# Reading side chains in a minibinder for MBBWO_12850

The target is the UPF0254 protein MBBWO_12850 from Methanobrevibacter.

Target sequence: MIKIATAECFTHGKIGNELHALGQSYEGKFGCEYIKNPEKYGGFNYSEISVTCSLFIPTIDAVKTILRVPNPPEPKELIKGIKVYDEYGDKEVSKVMAKAVKKLTNCDIAIGTTAGIGRGGISVVTDELEITTTTNINADLRENNSFDLLKRQESGIKKAIEIILLLLNNDFKKLESIENIEIIKK

Starting binder sequence: NPVLFGGARVDMDGNELRIRRDKTGPNSFIEEAFRYFREASARGITDPEERRAFIAAKIRAHNAA

Every structure and every effect on binding described here is computed, and none is measured.

## 1. Arg20Pro

Binder Arg20, in the third strand, only grazes target Ile181 and Glu182. What happens with proline in its place?

Predicted affinity is lower, and the starting design remains the parent. The candidate has no reliable placement on the target. Proline lacks a backbone NH and restricts the chain, so it probably distorts the strand that pairs with the target.

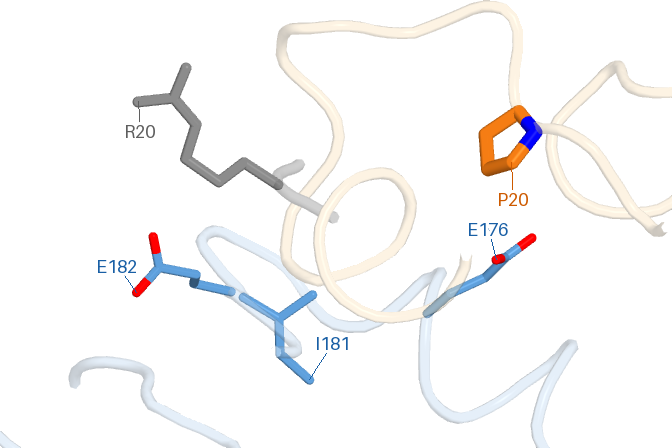
Arg20Pro overlaid on the parent's pose near target Glu176, Ile181 and Glu182, with the old side chain gray, the new one orange and target residues blue. Dashes in these pictures mark polar contacts in a single prediction; a bond that most other predictions lack is treated as absent in the text.

## 2. Thr24Pro + Ser28Gln + Ser41Lys

In the binder's loop, Thr24 brushes target Ser177 and Glu179, and Ser28 hydrogen-bonds to target Glu176. Binder Ser41, in the first helix, has no lasting partner. What comes of changing all three?

The modelled interface improves greatly, and this candidate becomes the parent. Pro24 rests against target Ser177 and Glu179, Gln28 lies against target Lys173 and Glu176, and Lys41 hydrogen-bonds to the backbone of target Lys186. Binder Asp22 and Phe29 gain backbone hydrogen bonds, although binder Arg18 loses its salt bridge. A stiffer loop and lysine's longer reach may both help, but no single mutation can take the credit.

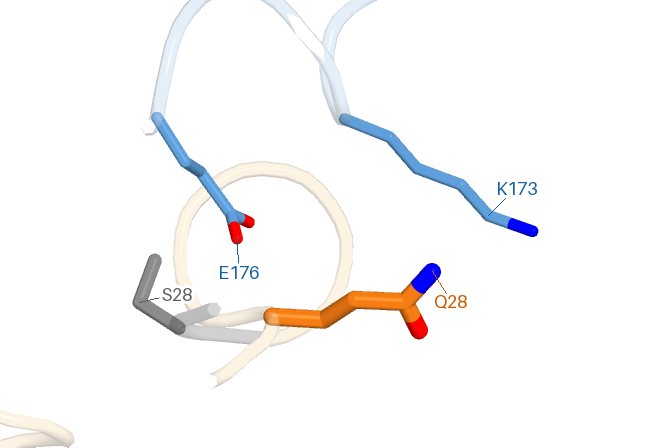
Ser28Gln beside target Lys173 and Glu176.

## 3. Leu17Asp + Arg21Leu + Ile30Val

Binder strand residues Leu17 and Arg21 pair with the target's backbone and lean on its Lys185 and Glu176, respectively. In the binder's helix, Ile30 meets target Phe172, Leu175, Glu176 and Ile183. How does the complex respond to replacing them together?

The mutations are predicted to destabilize it severely, so the parent stays. No dependable pose emerges. A charge at position 17, a lost charge at 21 and a smaller side chain at 30 could each contribute.

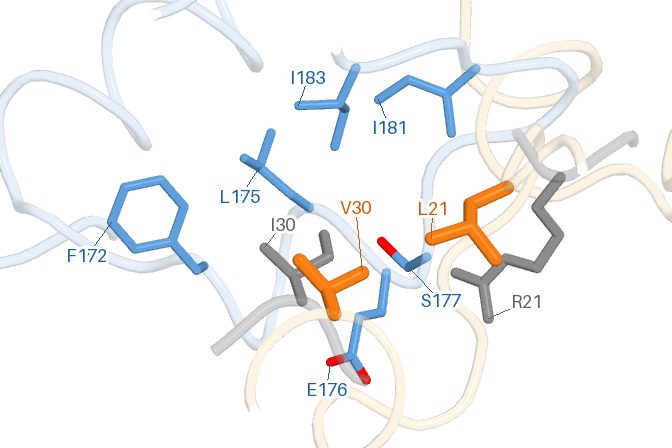
Ile30Val and Arg21Leu overlaid on the parent's pose, with target Phe172, Leu175, Glu176 and Ile183.

## 4. Lys41Trp

Binder Lys41 reaches from the helix to the backbone of target Lys186. What does a broad aromatic ring do here?

It is predicted to weaken binding sharply and is not kept. Trp41 makes no persistent target contact, and binder Gln28 slips off target Glu176. A flexible, positive side chain may suit this end of the target chain better than a rigid ring.

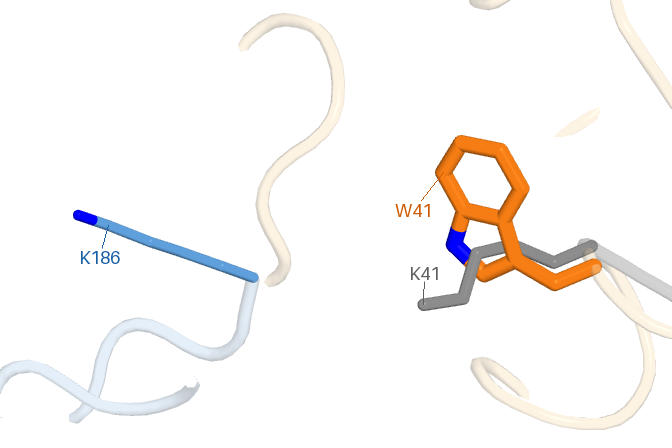
Lys41Trp with target Lys186.

## 5. Asn27Lys + Glu31Met + Phe34Trp

Binder loop residue Asn27 skims target Glu176. Along the binder's helix, Glu31 touches target Phe172, while Phe34 sits among target Leu129, Phe172, Ile183 and Lys185. Where do these three mutations take predicted affinity?

It ends up much lower, and the parent is unchanged. The candidate cannot be placed with confidence. Tryptophan may crowd the space that phenylalanine fills, and Lys27 may repel target Lys173, but the effects cannot be separated.

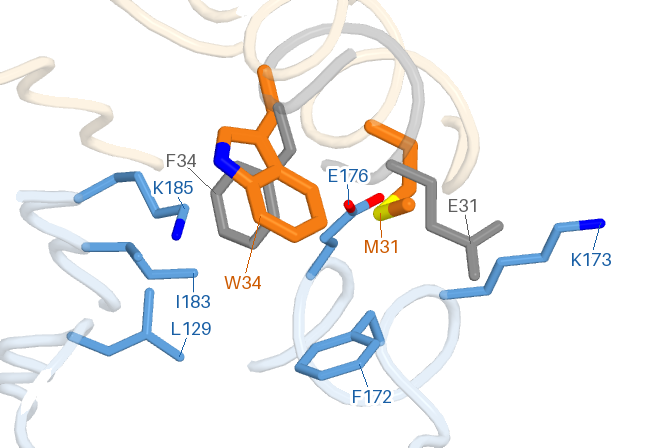
Phe34Trp and Glu31Met among target Leu129, Phe172, Lys173, Ile183 and Lys185.

## 6. Asp22Gln

Binder Asp22, just past the strand, shares a backbone hydrogen bond with target Asn180. Does the side chain matter?

The modelled interface deteriorates badly with glutamine, so aspartate stays. The backbone bond survives, and the contacts do not explain the loss. Aspartate may help shape the binder's own loop.

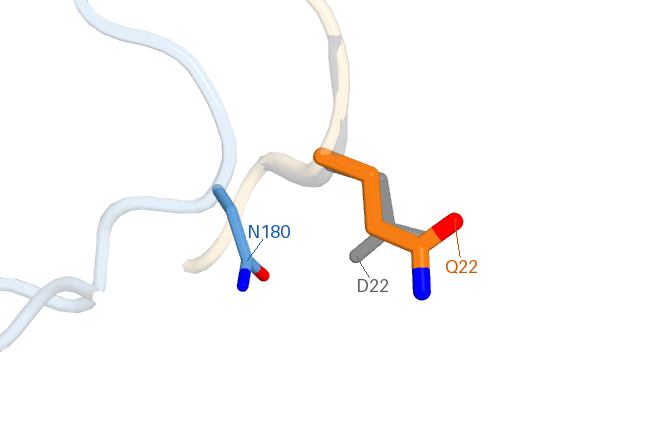
Asp22Gln next to target Asn180.

## 7. Gln28Gly

Binder Gln28 lies against target Lys173 and Glu176 where the loop enters the helix. What follows from removing its side chain?

Predicted affinity is higher, making this the new parent. Gly28 hydrogen-bonds through its backbone to target Glu176, as the original serine did. A small residue probably lets the loop approach that glutamate more closely than glutamine allows.

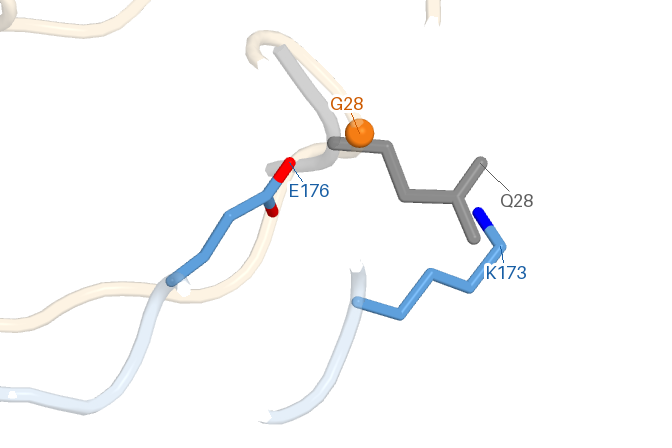
Gln28Gly beside target Lys173 and Glu176.

## 8. Arg18Phe

Binder Arg18 stretches from the strand across target Glu182 and Ile184. How does phenylalanine fare on this mixed surface?

The mutation is predicted to destabilize the complex greatly and is set aside. Its binding pose is uncertain. Arginine offers both a hydrocarbon stem for isoleucine and a positive tip for glutamate, whereas phenylalanine plausibly suits only the isoleucine.

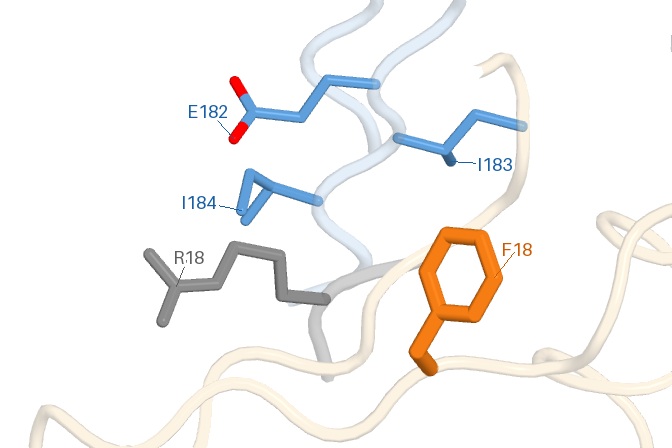
Arg18Phe overlaid on the parent's pose, with target Glu182, Ile183 and Ile184.

## 9. Arg38Asp

Binder Arg38, in the helix, has no regular contact with the target. What does reversing its charge do?

Predicted affinity is essentially unchanged, and the parent keeps arginine. Asp38 forms a salt bridge with target Lys185, but binder Lys41 now also sits near that lysine. Attraction and repulsion may cancel, or the bridge may simply be worth little.

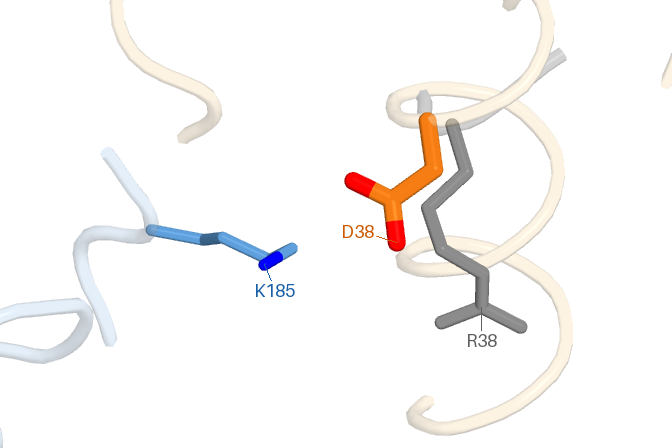
Arg38Asp with target Lys185.

## 10. Asn27Glu

In the current parent, the backbone of binder Asn27 hydrogen-bonds to target Glu176. What is the effect of an acid at this loop position?

It is predicted to strengthen binding, and the candidate becomes the parent. Glu27 keeps the backbone bond and settles against target Lys173, although binder Phe29 and Ile30 give up some packing. Opposite charges likely help, even without a modelled salt bridge.

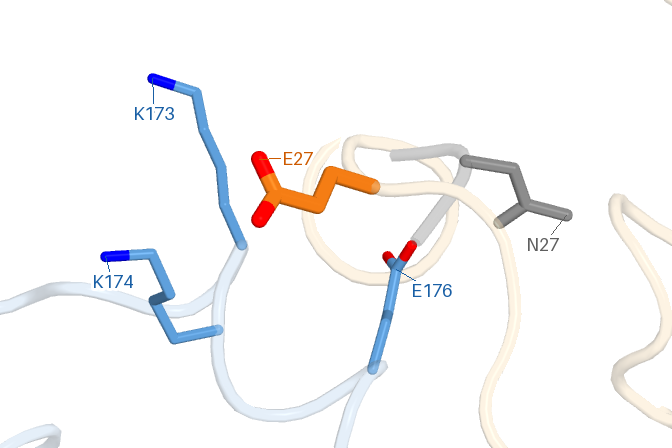
Asn27Glu near target Lys173, Lys174 and Glu176.

## 11. Asp13Thr + Arg21Lys + Glu31Asn

Binder Asp13, in the second strand, hardly reaches target Ile184. Binder Arg21 lies against target Glu176 and pairs with the backbone of target Asn180 and Ile181, while binder Glu31 contacts target Phe172 and Lys173. How do three polar replacements compare?

The modelled interface deteriorates markedly, and none is carried forward. Lys21 keeps the pairing and forms a salt bridge with target Glu176, but binder Glu27 loses its backbone bond to that residue, and Asn31 makes only glancing contact. These losses may outweigh the bridge, though no one mutation can be blamed.

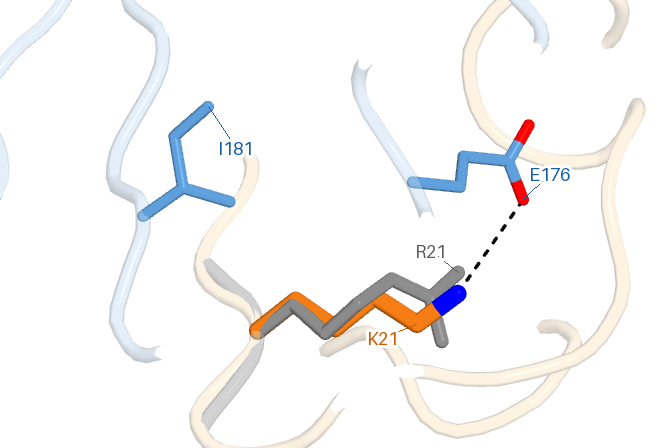
Arg21Lys with target Glu176 and Ile181.

## 12. Leu17Phe

Binder Leu17 meets target Lys185 through both backbone pairing and packing. What does a larger hydrophobic residue bring?

Predicted affinity is far lower, so leucine remains. Phe17 preserves both interactions, but binder Phe34 loses touch with target Leu129. The added bulk may nudge the helix out of position.

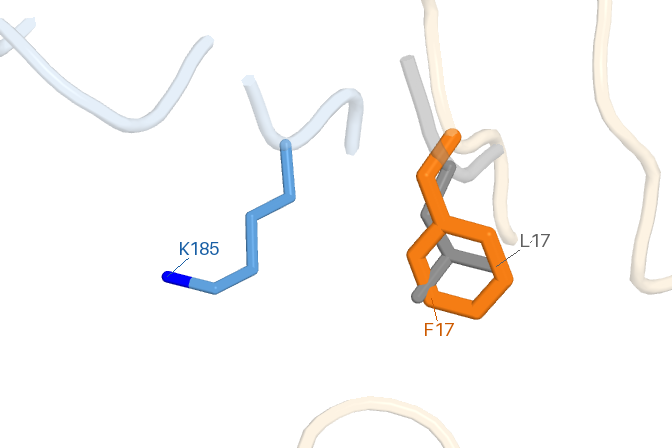
Leu17Phe against target Lys185.

## 13. Leu17Trp

And what if the same binder leucine, lying along target Lys185, becomes tryptophan?

This is predicted to weaken binding greatly, and the parent stands. No trustworthy pose is available. Together with phenylalanine, the result suggests that position 17 has little room for an aromatic ring.

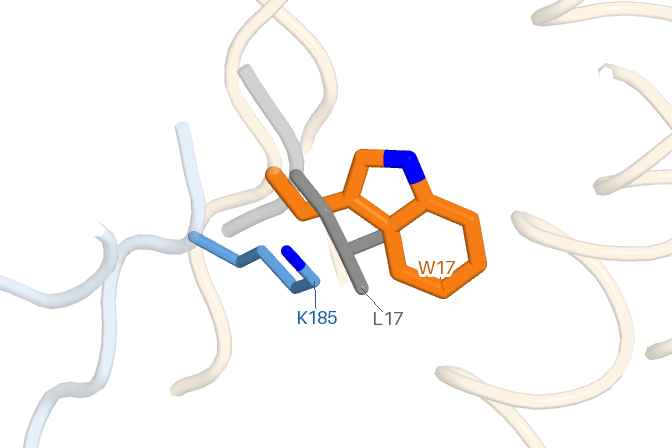
Leu17Trp against target Lys185.

## 14. Ile30Lys

Binder Ile30 now nestles against target Leu175, Glu176 and Ile183, with its backbone bonded to the glutamate. How does lysine fit among an acid and two hydrophobic neighbours?

The mutation is predicted to destabilize the complex severely and is dropped. The candidate finds no convincing position on the target. Burying a charge against leucine and isoleucine probably costs more than the glutamate can repay.

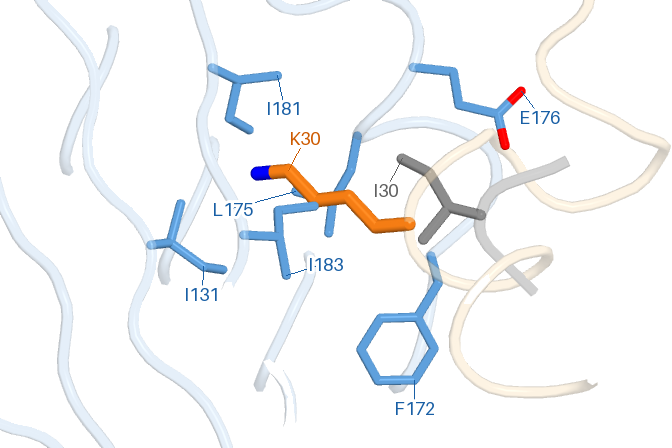
Ile30Lys overlaid on the parent's pose, with target Phe172, Leu175, Glu176 and Ile183.

## 15. Phe37Trp

Binder Phe37 lays its ring against target Lys185 and Lys186. What happens when this helix residue grows?

The modelled interface deteriorates substantially, and phenylalanine is retained. Trp37 touches the same lysines. Elsewhere, binder Arg18 loses its packing against target Glu182, and binder Arg21 gains a salt bridge to target Glu176. The larger ring may shift the binder, but these contacts do not clearly explain so large a loss.

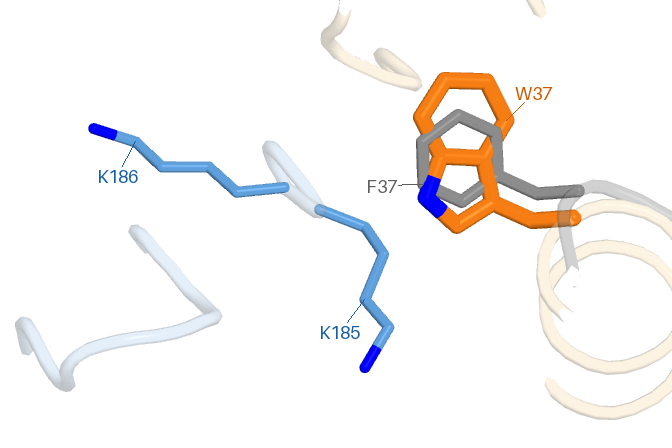
Phe37Trp with target Lys185 and Lys186.

## 16. Arg20Val

Binder Arg20 now rests on target Glu182. What does a short, branched side chain do in this strand position?

Predicted affinity stays about level, and the parent is kept. Val20 touches the same glutamate, while binder Arg18 trades its packing there for a salt bridge. Valine suits strands, so proline's earlier penalty probably reflects its backbone more than the loss of arginine.

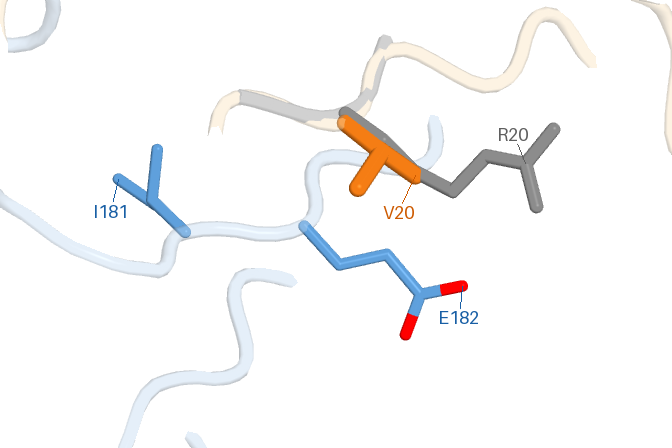
Arg20Val beside target Ile181 and Glu182.

## What the target asks of a binder

The best design overall is candidate 10, which carries Thr24Pro + Asn27Glu + Ser28Gly + Ser41Lys relative to the start and has far higher predicted affinity.

Its sequence: NPVLFGGARVDMDGNELRIRRDKPGPEGFIEEAFRYFREAKARGITDPEERRAFIAAKIRAHNAA

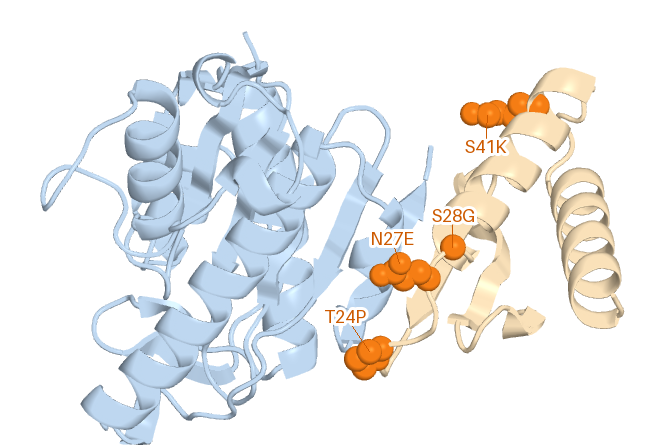
The whole final complex, with the target pale blue, the binder pale orange and side chains that differ from the start as orange spheres.

The predictions favor a binder whose residues 17 to 22 pair backbone to backbone with the target strand from Asn180 to Lys185. Along that binder segment they prefer leucine to aromatics at 17, arginine to phenylalanine at 18, and aspartate to glutamine at 22. Position 20 accepts arginine or valine, but proline is disfavored.

In the binder's loop, they favor backbone groups gathered around target Glu176, with glycine at 28 and an acid at 27 beside target Lys173. Binder Pro24 and Lys41 belong to a favorable combination, although Lys41 has no steady contact in the final model.

On the binder's helix, they favor hydrophobic residues of the present size: Ile30 against target Leu175 and Ile183, Phe34 against target Leu129 and Phe172, and Phe37 along target Lys185 and Lys186. They argue against lysine at 30, against tryptophan at 37 or 41, and against assuming that an extra salt bridge will raise predicted affinity.